The target is a NADAR domain-containing protein from the Terrabacteria group.

Target sequence: MSGSVGEPRSVEEVRALEERGHHLKYVYFWGHQPGPGGQACLSQWWESPFTVDDVTFRTAEHWMMAQKARLFGDEEAFTRILAAPHPKAAKDLGQKVRGFDEATWVDHRFEIVTAGNVAKFGQDSTLREYLLGTGSRVLVEASPRDRIWGIGLAADDDRAASPSQWLGLNLLGFALMEARGRLAAAAT

Starting binder sequence: MERTEDDEIALEVYREYGPDELAFFANYLAQRRGWPLASPAERRAIAREVRRRLRRVVREAAQ

Computed backbone of the complex, before any changes:
């Protein structure tokens, strides 16, 4: 069995595909206004409750911050994050997680965000249809200041159309694409 | 101008995290104002009003 070419998982892989002559299509989700296509739901702050191991998370941000607290053994933060009344509060609490170690977080954050989005998009039929409906498009968080989860550019920046000019890792985009792949595989 | 609780949260978002997170918070507010069930024209109106409100809140807080 030949190794199959999967979807790109990094900016480097996106660039390699374009250099080989593939014409990739993109969905930019952050933008200055919600489009009629519903890509606003790709945001970690979109409220769509989902349940994992009998625990309900109101947003993917609540999930990410709660998993961060659990990763570092801060059970008080975990409990407070679950009760946070909105994603901003969840993010604030996540920044105060005790015992935080950046190297450990860097090693786990991609899979944590991926797993949360598998649950978020897998447990709501409208969200599932949206995410699967993006097909093989590259999902891009066009966030001017986020160089880890986004590309560090606004969607209307001319450089956003050229992956070689992106300023960030786009980890949220790739985590959503990985979740899309897992959900598509489960449907077969 | 009299600020709502949402305005105060938005201002904190802007001050602590910047305009990118403010835009994400605006989308969160639009969702709660019925954006998912709205027509395309209504969606644009909801988003514009929320965005206009938050820009005004930020501007006036800087005075």

All structures and outcomes here are computed rather than measured, so every statement about binding is a prediction from a modeled interface.

The first candidate, Y17E, is expected to be a weaker binder than the starting design. The tyrosine, on binder helix 1, lies against target K88, K91 and Q95 and hydrogen-bonds to D92 and Q95. The variant cannot be placed reliably, but glutamate probably sacrifices useful ring surface.

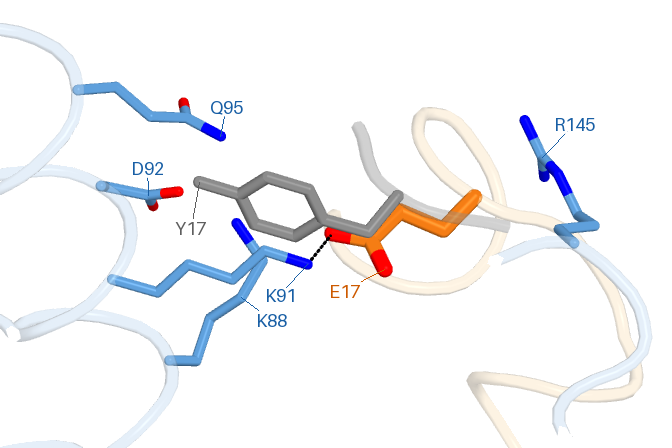
Y17E beside target K88, K91, D92 and Q95, with the old side chain gray, the new one orange and target residues blue. Each close-up shows one of several predicted models, with close polar atoms joined by dashes; the text follows the consensus of the predictions, so the two can differ.

V13K+E21I+Y28I ranks worse and has no dependable bound model. In the starting design, V13 touches target W45 and K88, E21 forms a salt bridge with target K91, and Y28 rests against target H86 and P87. Any of these substitutions could be responsible.

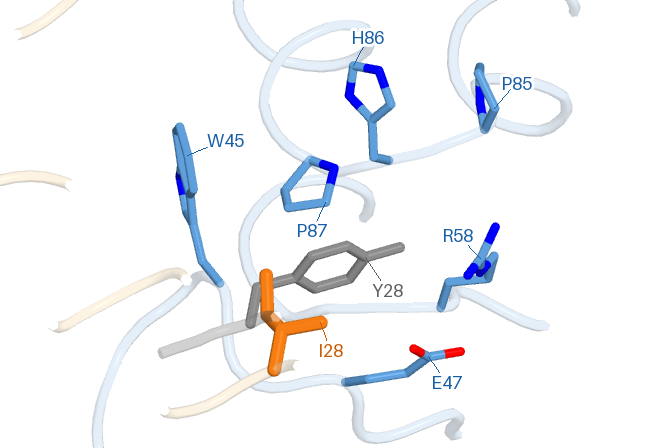
Y28I near target H86 and P87.

With D20N+A23G+N27Q, all on helix 2, predicted affinity rises. N20 keeps the aspartate's hydrogen bond to target S143 and trades a backbone bond at R145 for one at G31. The longer Q27 bonds to the backbone of target W30, which N27 only grazed, while G23 makes little contact. The amides seem to suit this exposed backbone, though credit is shared, and this becomes the current lead.

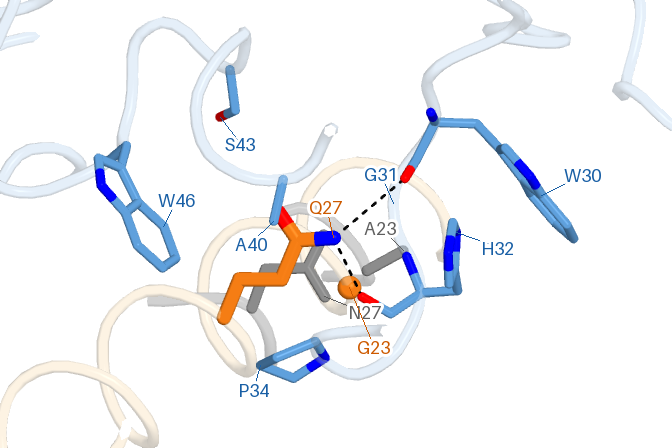
N27Q and A23G near target W30, G31, H32, P34 and A40.

E16D is expected to help and is carried forward. The shorter acid on helix 1 keeps the salt bridge to target K88 and now also nestles against that lysine, although it remains near the like-charged target D92. The snugger fit may explain the gain, but contacts also shift elsewhere.

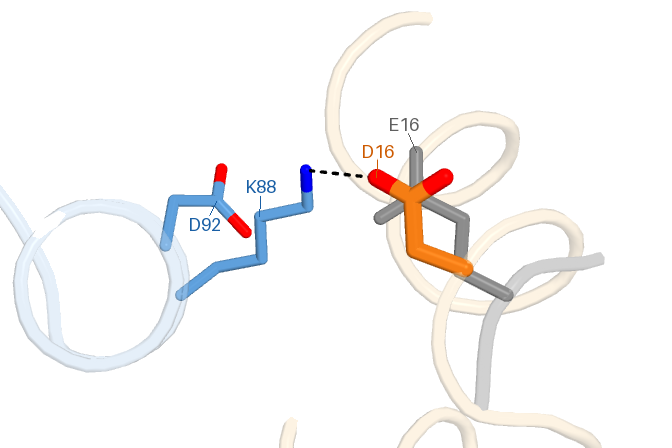
E16D beside target K88 and D92.

E12N+Q31A is strongly disfavored by the calculation. On helix 1, N12 loses the salt bridge to target K88. On helix 2, A31 still touches target W46 but cannot make the glutamine's hydrogen bond to the E47 backbone. Either loss could matter.

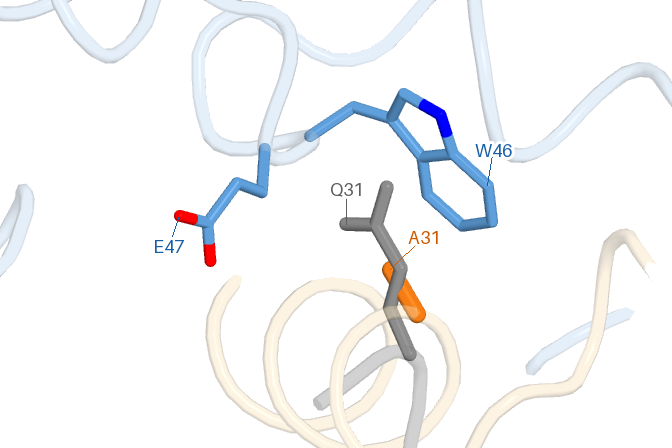
Q31A beside target W46 and E47.

Predicted affinity falls sharply with V13E+F24Y, and the variant's position on the target is uncertain. Binder V13 and F24 both touch target W45, with F24 also meeting W30, G31 and S43. A charge or an extra hydroxyl may fit poorly here, but their effects cannot be separated.

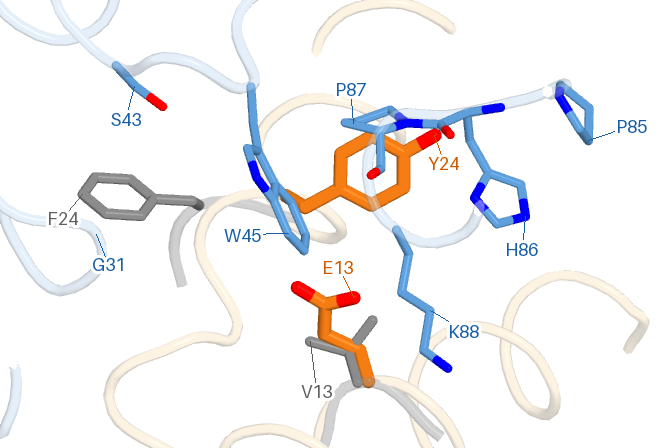
F24Y and V13E, laid onto the earlier design's pose, near target G31, S43, W45 and K88.

Y28L ranks far worse, with no trustworthy placement. In the current lead, the helix 2 tyrosine contacts target E47, H86 and P87 and hydrogen-bonds to R58 and the P85 backbone. Leucine offers neither a flat ring nor a polar group, which may explain the drop.

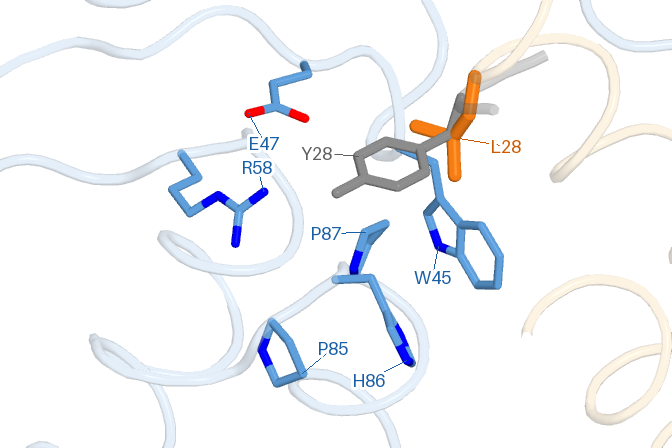
Y28L near target E47, R58, P85, H86 and P87.

Y28W is expected to be a stronger binder and becomes the current lead. Tryptophan retains the contacts with target E47, H86 and P87, exchanging the tyrosine's hydrogen bonds for one to E47. Together with the leucine result, this suggests that the site prefers a broad aromatic ring able to donate a hydrogen bond.

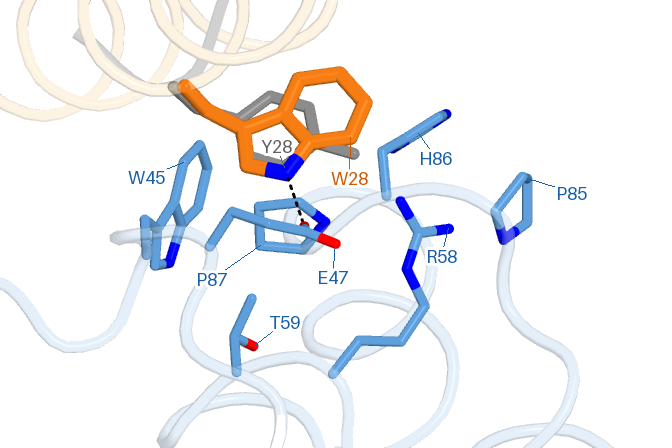
Y28W near target E47, R58, H86 and P87.

I9M is expected to hurt badly, and no convincing complex emerges. The helix 1 isoleucine leans on target H86. Its compact, branched shape may fit better than flexible methionine, although so modest a contact hardly explains so large a drop.

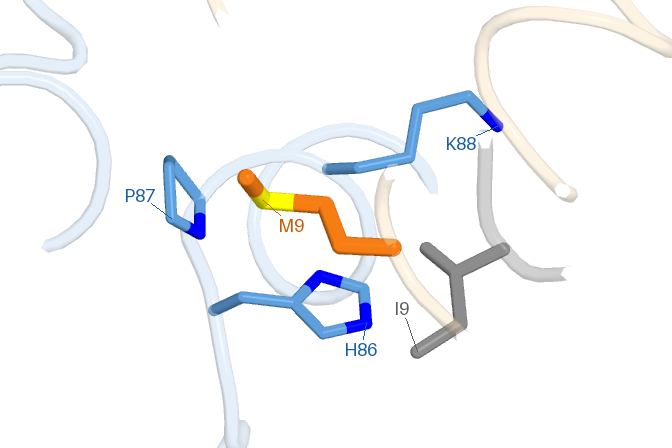
I9M near target H86, P87 and K88.

For E12Y+R43Y, predicted affinity falls steeply and the binding mode is unresolved. The substitutions remove binder E12's salt bridge to target K88 and replace the helix 3 arginine that touches target P36. Neither can be blamed alone.

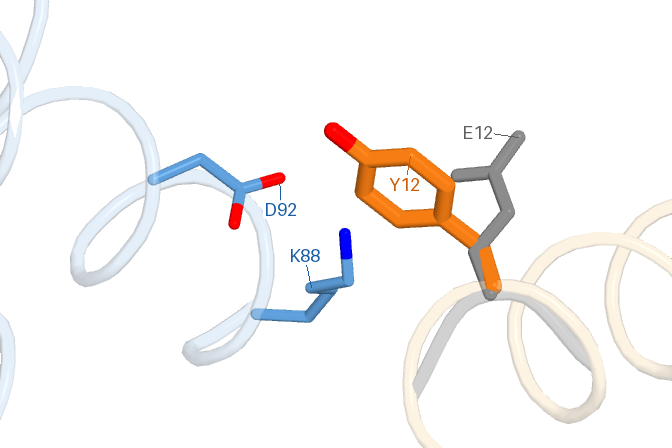
E12Y, laid onto the earlier design's pose, near target K88 and D92.

E12Q on its own ranks far worse. Glutamine still reaches target K88 but cannot form a salt bridge, and binder N20 also loses its bond to the target G31 backbone. Because the two side chains are so similar in size, the negative charge is probably what counts.

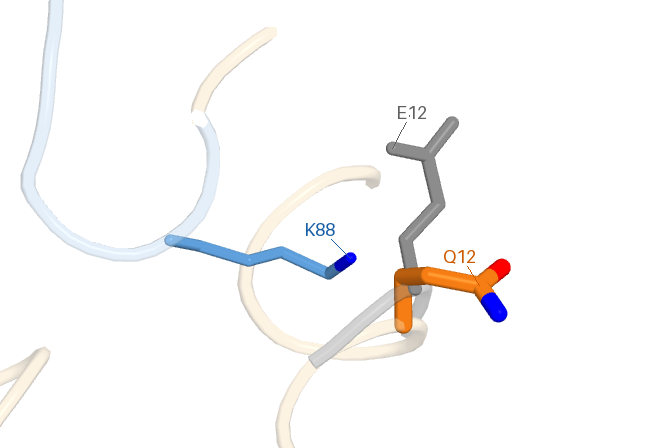
E12Q beside target K88.

The calculation strongly disfavors E21Q. Both side chains touch target W45, and the amide even removes a possible repulsion from target D146, so local contacts do not explain the result. Elsewhere, binder I9 leaves target H86 and binder D16 loses its salt bridge to target K88, suggesting that helix 1 has shifted.

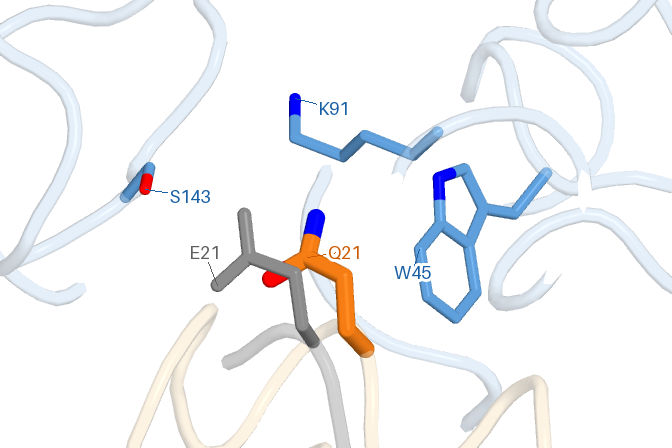
E21Q near target W45, K91 and S143.

I9Y+Y17E+E21M is expected to be a much weaker binder. Y9 and M21 still touch target H86 and W45, respectively. E17 gains salt bridges to target K88 and K91, but gives up the tyrosine's hydrogen bonds and sits near the acidic D92, while binder E12 loses its own bridge. New charge pairs do not guarantee a better prediction.

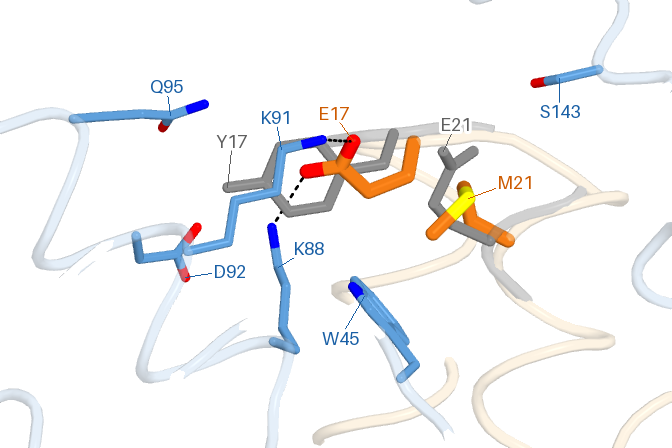
Y17E and E21M near target W45, K88, K91, D92 and Q95.

Y17K ranks far worse and cannot be positioned with confidence. Lysine could in principle pair with target D92, but would bring positive charge close to K88 and K91. Since glutamate also fared poorly, the tyrosine's ring and neutral hydroxyl probably suit this mixed patch better than either charge.

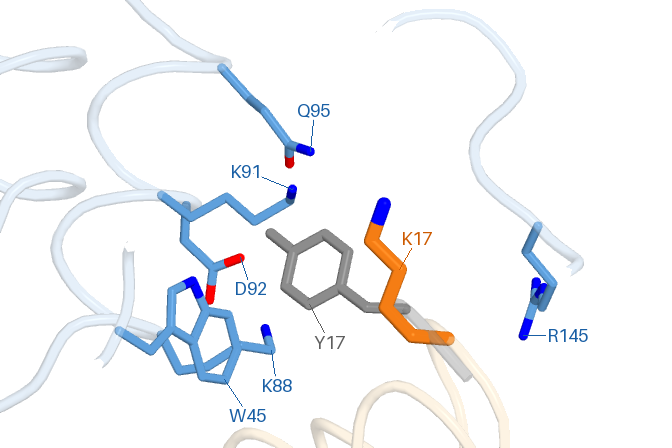
Y17K near target K88, K91, D92 and Q95.

F24N+R43F is favored by the calculation and becomes the current lead. N24 gives up the ring's contacts with target W30 and G31 but still touches W45 and adds a hydrogen bond to S43. Binder F43 meets target W46 rather than P36, an aromatic pairing, and the binder backbone at Y14 and R15 bonds to target R145. These gains apparently outweigh losing binder E12's salt bridge and binder Y17's contact with target Q95, though neither substitution is isolated.

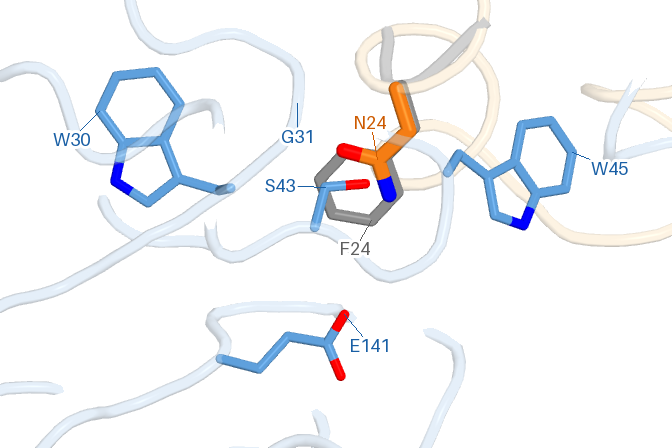
F24N near target W30, G31, S43 and W45.

E12Q+V13D+R32E is expected to hurt greatly and yields no reliable complex. Binder R32 lies near the like-charged target R58, so reversing its charge looks reasonable. However, the candidate also neutralizes binder E12, now only brushing target K88, and puts an acid where V13 meets target W45, so any benefit could be masked.

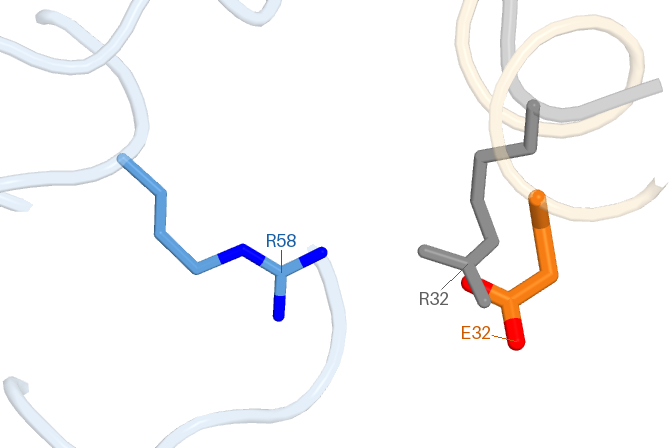
R32E, laid onto the earlier design's pose, near target R58.

With E12K, predicted affinity drops sharply and the placement is again uncertain. Although binder E12 makes little direct contact in the current lead, lysine would put a positive charge near target K88. Electrostatic effects may therefore matter here even without a salt bridge.

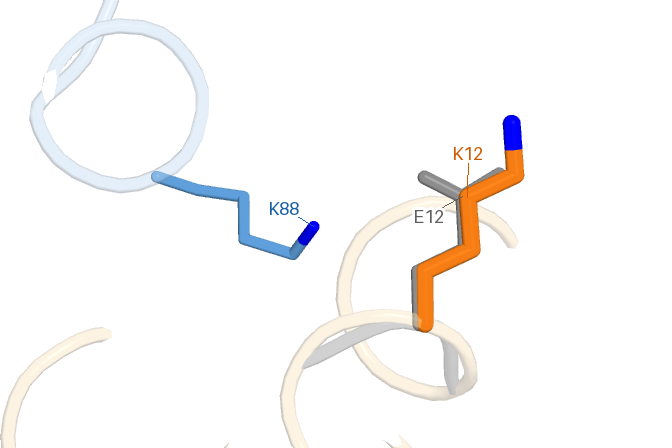
E12K near target K88.

The best design overall carries E16D+D20N+A23G+F24N+N27Q+Y28W+R43F. It ranks far better than the start, and its interface is predicted with confidence.

Final binder sequence: MERTEDDEIALEVYRDYGPNELGNFAQWLAQRRGWPLASPAEFRAIAREVRRRLRRVVREAAQ

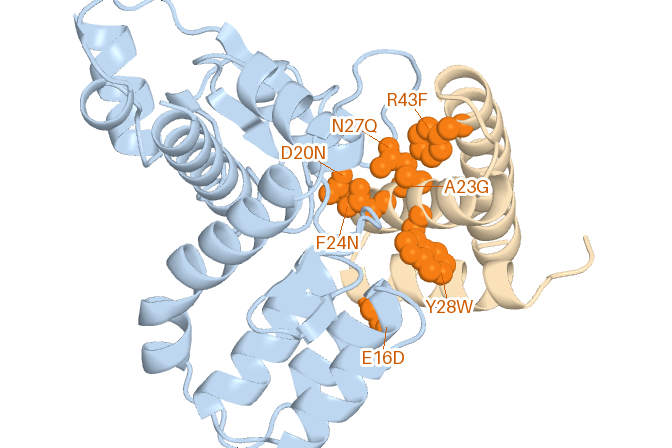
The final complex, with the target pale blue, the binder pale orange and side chains that differ from the start as orange spheres.

On binder helix 1, the predictions favor keeping branched hydrophobic residues at 9 and 13 against target H86, K88 and W45, although position 13 was only changed alongside others. They favor acids near target K88, with glutamate at 12 and aspartate at 16, and tyrosine at 17 beside target K91 and D92.

On helix 2, they favor tryptophan at 28 against target E47, H86 and P87, and glutamate at 21, for reasons the contacts leave unclear. The best design also has amides at 20, 24, 27 and 31 facing the target's loops, glycine at 23, and phenylalanine at 43 on helix 3 against target W46. Support for these comes only from combined substitutions.

The calculations advise against methionine at 9, neutralizing or reversing the charge at 12, either charge at 17, glutamine at 21 and leucine at 28. Overall, they favor a binder that surrounds target K88 with acids and nonpolar surface, offers hydrogen bonds to the target's loops, and keeps aromatic rings at 17 and 28.